# A minibinder against a clostridial DUF3783 protein

## The starting interface

The target is a DUF3783 domain-containing protein from Clostridia, possibly a single domain of it.

Target sequence: MPMNTPTILLYNLDNPRGAKIRRMCLPLRLRTALVPREAYGLPLGELAEGVVPEAPYDGDGFDDEMLLIVNCPGPLLDLFLQAFRRQKLAPVRLKAVLTPTNREWDSVALHAELCRERQAIAEGQAAHRKGQDGE

Starting minibinder, 69 residues: MKEFEELLEKYKDNYYIRMILEILFKNFEEYGLDEEELFDEFVPPLADDEFVKAFLEALKIFREIKKKQ

The predicted pose of the binder on its target:
């Protein structure tokens, strides 16, 4: 598989909503793949390359929808994200771009960190609204 | 917008933060998205504290732009 193929990896989306997302990706020439729970222990970089785990992950995992976005240049990423609005699809709130830093993490670690990041941003937004009252 | 250009310059050595910030600004400007819409629809988190700070800085700039409108 070419290392540069733009790809969307889908977690907990083996369902009609995931099928709509995958169909949306076809005209954008985005490759898509569902991530099975047994692959959750792989480093994200290996997962993105299609490596099959020697030892299947057997932990609890997570049930949240999540996307891992691979090799997607900014203009294409923007089009992908905009397509949700054009297709009237609710966004997938947990999503990350694969980076040199996070490619060594596994999916469980990524999920936990995305949850932490969303909480931190939401707290920053809430603090700003309270401070704005006295302006 | 000068403040946003300064933000991009602050992160000039971080390709991923710049890429996401540029997407954010385009969608804020072209579609007038609010903060929740920008975060939920157009911002892949990078899962690090530097991006959290950059995003919140971008939101402050967007709020100032809206005040002038």
């Amino acid at each position: 598989m070419p290392m540069n193929t733009p790809t969307i990896l889908l977690y907990n989306l083996d369902n009609p909503r995931g099928a709509k997302i995958r169909r949306m990706c076809l005209p954008l020439r985005l490759r898509t793949a569902l991530v099975p729970r047994e692959a959750y222990g792989l480093p994200l970089g290996e997962l993105a390359e299609g490596v099959v785990p020697e030892a299947p992950y057997d932990g609890d995992g997570f049930d949240d929808e999540m996307l891992l976005i691979v090799n997607c240049p900014g203009p294409l990423l923007d089009l992908f994200l905009q397509a949700f609005r054009r297709q009237k699809l609710a966004p997938v709130r947990l999503k990350a771009v694969l980076t040199p830093t996070n490619r060594e993490w596994d999916s469980v670690a990524l999920h936990a960190e995305l949850c932490r990041e969303r909480q931190a941003i939401a707290e920053g937004q809430a603090a700003h609204r309270k401070g704005q009252d006295g302006e | 917008m000068k403040e946003f250009e300064e933000l991009l310059e602050k992160y000039k050595d971080n390709y991923y933060i710049r890429m996401i910030l540029e997407i954010l600004f385009k969608n804020f400007e072209e579609y007038g998205l609010d903060e929740e819409e920008l975060f939920d629809e157009f911002v892949p988190p990078l899962a690090d504290d530097e991006f959290v700070k950059a995003f919140l800085e971008a939101l402050k700039i967007f709020r100032e732009i809206k005040k002038k409108q």

The structures and binding effects described here are all computed, and none comes from an experiment.

The binder's second helix lies against target G74, L77 and D78, with Y16 reaching target V97, T99 and P100. Its third helix brings acidic side chains to target R85 and R118. A loop then crosses the target strand at K95 to V97, and the fourth helix follows the target helix from E113 to H128.

Mutations are always in the binder. Each mutant is built on and compared with the template, the best design so far, which changes only when a mutant improves on it.

## Helices 2 and 3 and their adjoining loops

The mutant combining I23D, F39L and F51Y is far less likely to bind, by the model. It has no reliable placement on the target. Binder I23 normally rests against target G74, L77 and D78, while F39 and, faintly, F51 meet target I121. An aspartate beside target D78 could be repelled, although the mutations cannot be judged separately.

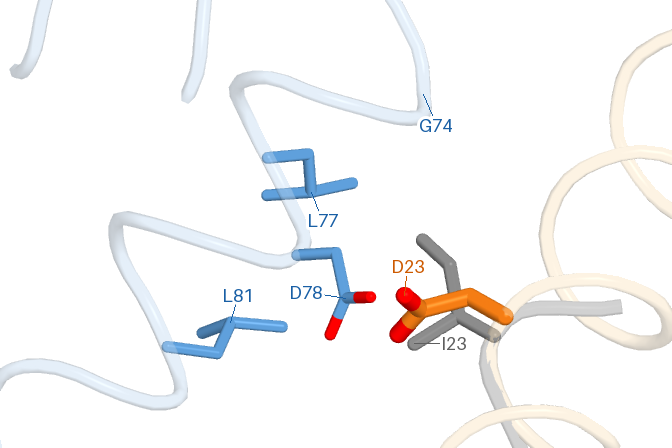
I23D near target L77 and D78, with the mutant overlaid on the earlier pose; old side chains are gray, new ones orange and target residues blue. Throughout, dashed lines are the polar contacts of just the one model drawn; the text follows the consensus of the predictions, so the two can differ.

With F39Y, D40W and A47Y, the predicted chance of binding falls steeply. Y39 and Y47 keep their predecessors' partners, but W40 cannot make the salt bridge to target R118. That loss or the added bulk may be responsible.

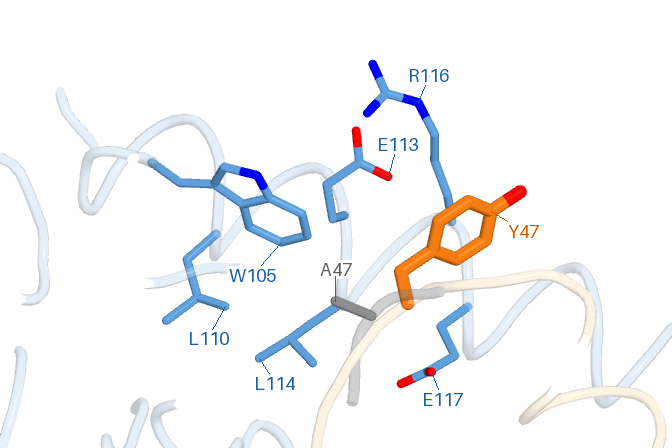
A47Y beside target W105, E113 and E117.

Y16Q makes binding less likely in the model. The tyrosine covers target V97, T99 and P100, whereas glutamine only grazes V97 and T99. This patch seems to prefer a broad ring to a flexible amide.

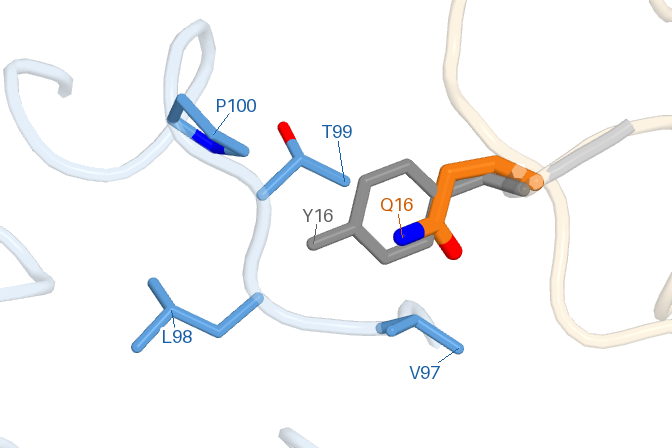
Y16Q with target V97, T99 and P100.

L33S lowers the modelled likelihood of binding. The loop leucine leans on target R85, which serine does not steadily reach. Binder Y31 gains contact with R85 while F42 loses it. The arginine's hydrocarbon stem probably benefits from nonpolar cover.

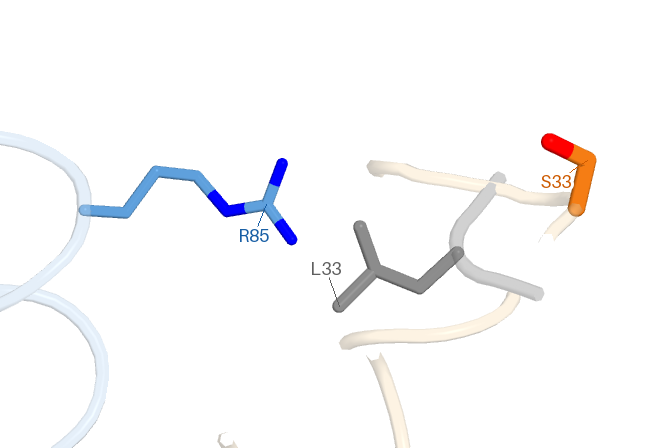
L33S next to target R85.

F39V leaves the predicted chance of binding about the same. Valine only brushes target R118 and I121, where phenylalanine sits firmly, and binder V52 loses contact with I121. The ring appears dispensable.

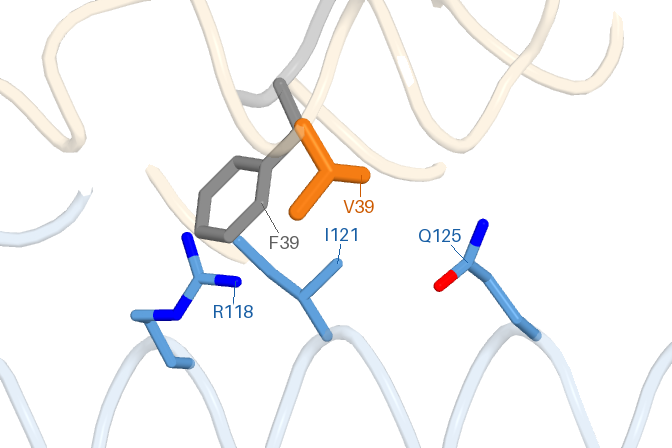
F39V facing target R118 and I121.

Together, Y16K, Y31R and E41S give a mutant that the model finds much less likely to bind. Its position on the target is uncertain. The mutations remove the ring over target V97 and P100, replace a light contact with target Q82 and R85, and eliminate the E41 salt bridge to R85. Their individual effects are unresolved.

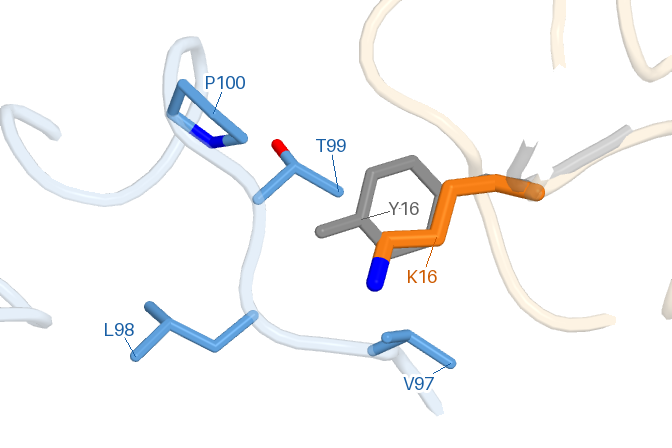
Y16K near target V97, T99 and P100.

F42R is less likely to bind, by the model. Phenylalanine nestles against target L81, Q82 and R85. Arginine still reaches L81 and Q82 but puts a positive charge near R85, suggesting repulsion that a new bridge from binder E37 to R85 does not offset.

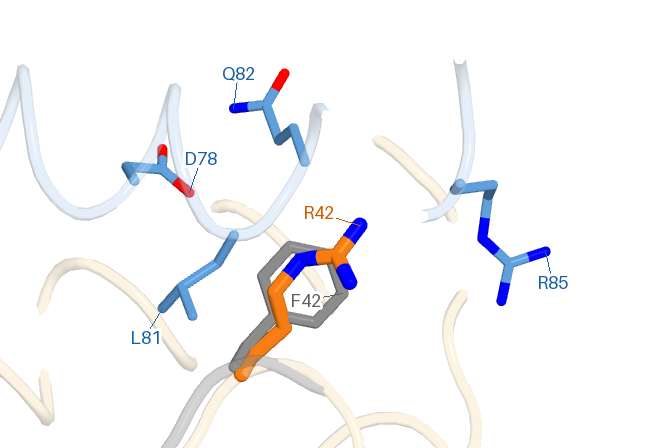
F42R among target L81, Q82 and R85.

For N27P, F42I and R63F, binding becomes far less likely in the prediction. No dependable complex emerges. The new side chains cannot make the hydrogen bonds from N27 to target D78 or from R63 to target H128, and the ring beside target L81 is gone. Proline may also disturb helix 2.

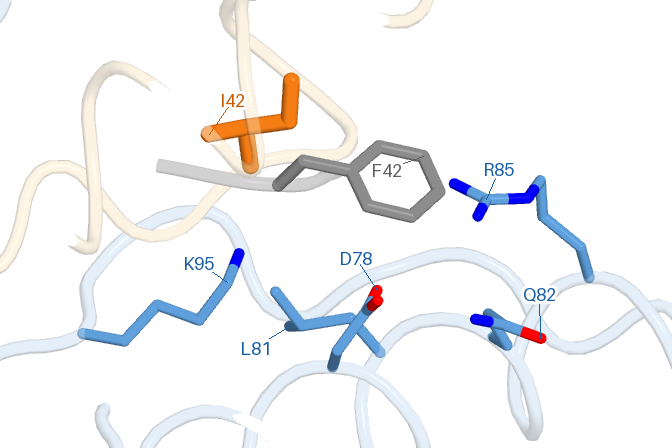
F42I with target L81, Q82 and R85.

I23A sharply reduces the computed likelihood of binding. Alanine gives up isoleucine's contacts with target G74 and L77 and scarcely reaches D78. Binder P44 also loses contact with target A96 and V97. Such a large effect from one mutation suggests that I23 is a hydrophobic anchor.

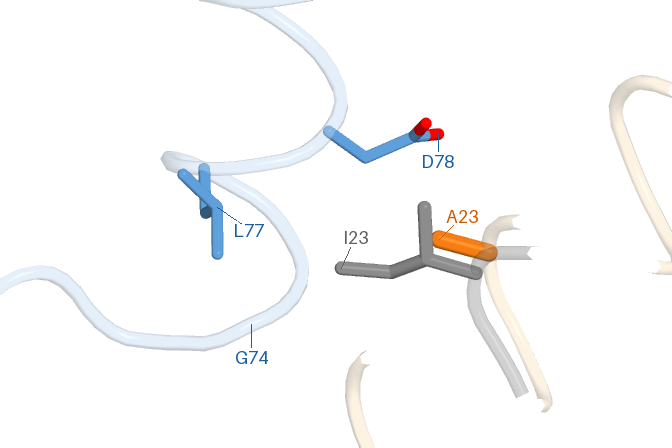
I23A opposite target G74, L77 and D78.

## The flanking contacts

By the model, R63H is less likely to bind. Arginine lies against target H128 and hydrogen-bonds to it, while histidine holds no lasting contact. The shorter side chain probably cannot span the gap.

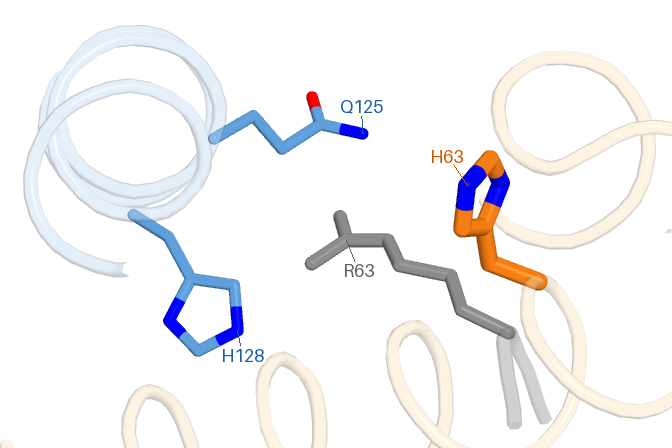
R63H near target Q125 and H128.

The combination of L33M, E35N and A47L is predicted to be much less likely to bind. M33 has only a tenuous contact with target R85, and N35 loses the hydrogen bond to target Q125. L47 adds contacts with target L110 and L114, so the losses may outweigh that extra burial.

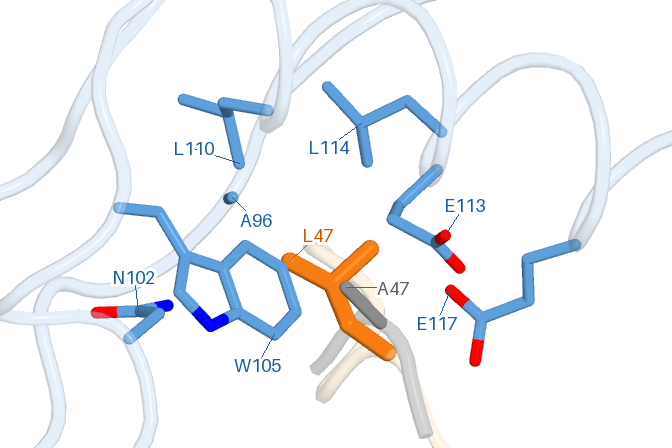
A47L among target W105, L110 and L114.

K26L decreases the modelled chance of binding. Lysine forms a salt bridge with target D78, which leucine hardly reaches. A positive charge seems the better partner here, even though binder M19 gains contact with target V97.

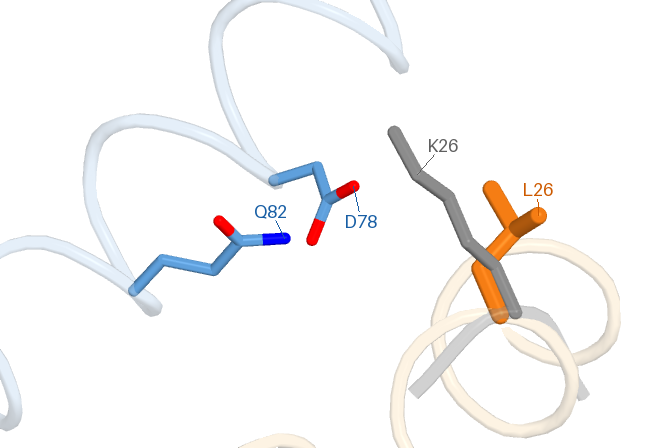
K26L beside target D78 and Q82.

## The central loop and its neighbors

P45G is more likely to bind, by the model, and becomes the template. Proline rests against target K95, L114 and E117, whereas glycine makes backbone-to-backbone hydrogen bonds with K95 and V97. Binder L46 also gains a backbone hydrogen bond to target E117. Glycine has the backbone NH that proline lacks, and more freedom, which plausibly lets the loop pair with the target strand.

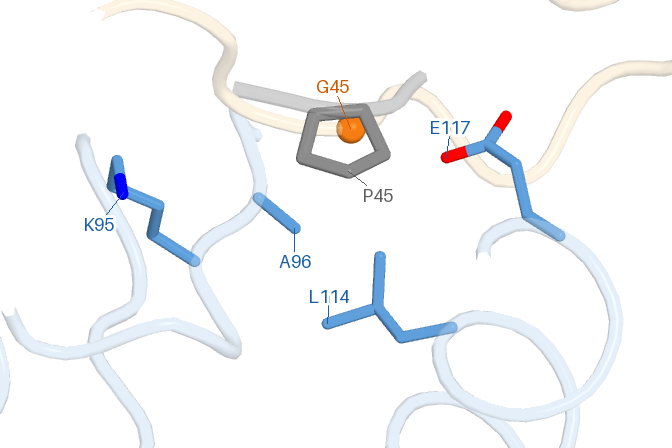
P45G near target K95, A96, L114 and E117.

Y16W, A47L and F55D together leave binding about as likely as before in the model. W16 retains the contacts with target V97, T99 and P100, L47 extends to target L110 and L114, and D55 still meets target I121. Binder F39 loses its contacts with target R118 and I121. Gains and losses may cancel, and the template stays.

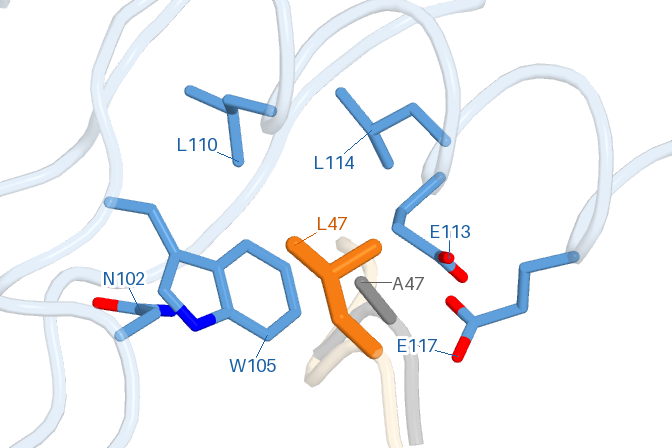
A47L with target W105, L110, E113 and L114.

P44G makes no appreciable difference to the predicted likelihood of binding. Glycine trades proline's close fit against target K95 and V97 for backbone hydrogen bonds to the same residues. With G45 already present, further flexibility seems to add little, and P44 is kept.

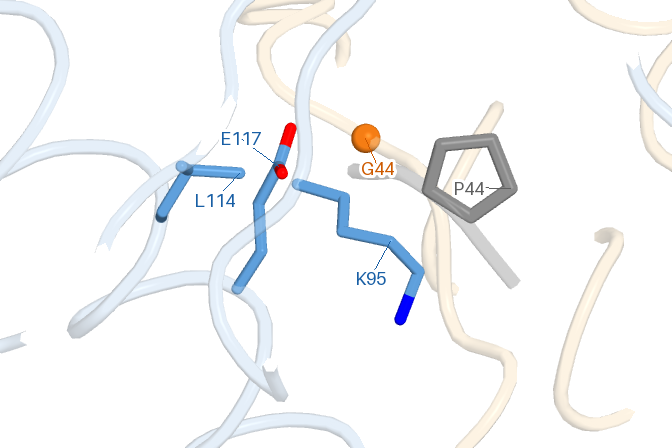
P44G near target K95, L114 and E117, with the old binder overlaid on the new pose.

Y31R is about as likely to bind as the template, by the model. The side chain shifts from target R85 to Q82, and binder E37 forms a salt bridge with R85. The exchange appears even and is not adopted.

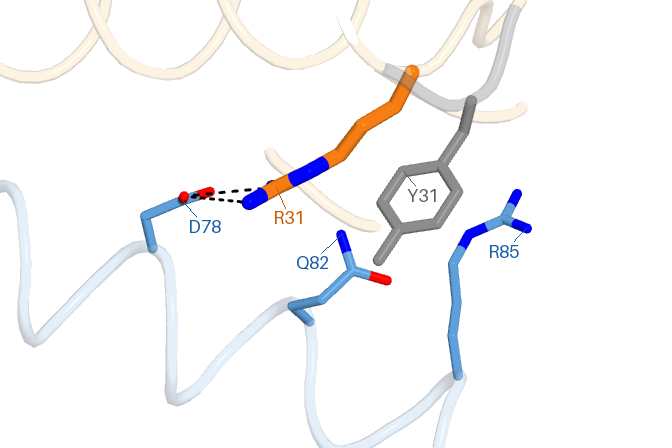
Y31R beside target Q82 and R85.

With D40Q, the computed chance of binding is essentially unchanged. Aspartate forms salt bridges with target R93 and R118. Glutamine loses these but hydrogen-bonds to R118 and preserves the backbone bond to target K95. A neutral polar group apparently suffices, though the template retains D40.

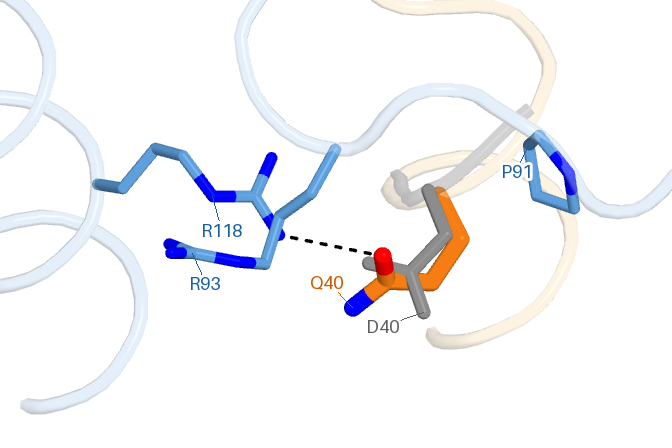
D40Q near target R93 and R118.

N27Q, F42P and A47P make a mutant that is far less likely to bind in the model. It cannot be placed with confidence. In the template, N27 hydrogen-bonds to target D78 and Q82, F42 covers target L81, Q82 and R85, and A47 sits by target W105. Losing the F42 ring is a plausible cause, but it is not isolated here.

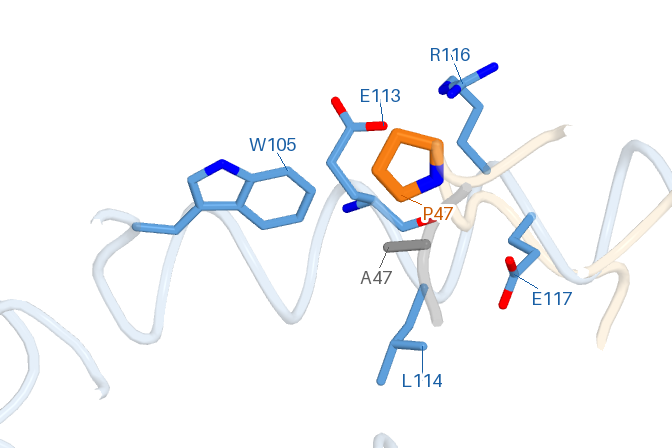
A47P near target W105, E113 and E117, with the mutant overlaid on the earlier pose.

Y31R, D40E and A47P together raise the predicted likelihood of binding, and this mutant becomes the template. R31 hydrogen-bonds to target Q82. E40 keeps the salt bridge to target R118 and the backbone bond to K95, but leaves R93. P47 loses alanine's backbone bond to target E117 while adding contacts with L110 and L114, and binder L46 gains a backbone bond to target N102. Y31R alone is neutral, so the benefit presumably involves E40, P47 or the combination.

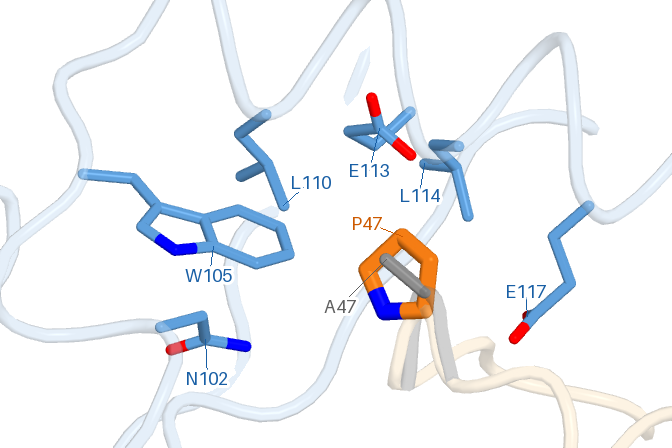
A47P among target W105, L110, L114 and E117.

## The complete interface

The best design carries Y31R, D40E, P45G and A47P. By the model, it is far more likely to bind than the starting design, and its interface is predicted with confidence.

Final sequence: MKEFEELLEKYKDNYYIRMILEILFKNFEERGLDEEELFEEFVPGLPDDEFVKAFLEALKIFREIKKKQ

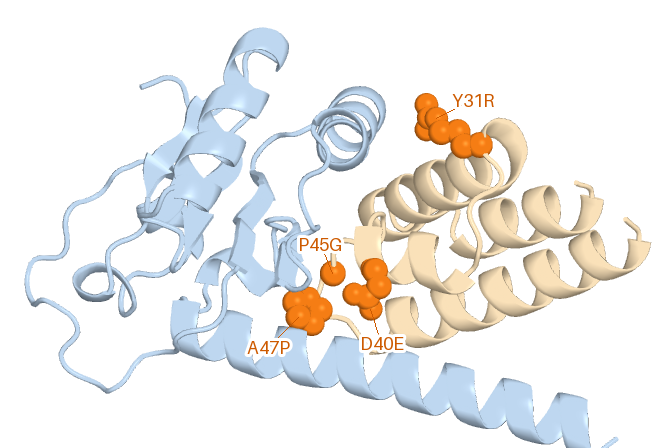
The final complex, with the target pale blue, the binder pale orange and side chains that differ from the start as orange spheres.

The predictions favor a substantial hydrophobic side chain at binder position 23, against target L77, and an aromatic ring at 16, over target V97 and P100. Around target R85, they favor nonpolar cover from L33 and F42, with E37 and E41 supplying nearby negative charge. Binder K26 suits target D78, and the long R63 reaches target H128.

In the loop, they favor glycine at 45, whose backbone pairs with target K95 and V97. Proline at 47, beside target W105, L110 and L114, and glutamate at 40, facing target R118, belong to the best combination without having been tested singly. Positions 31, 39, 40 and 44 each tolerate at least one substitution.

The changes to avoid, according to the predictions, are shrinking I23 or L33, replacing the ring at 16 with an amide, removing the charge at 26, shortening R63, and putting a positive charge at 42 beside target R85.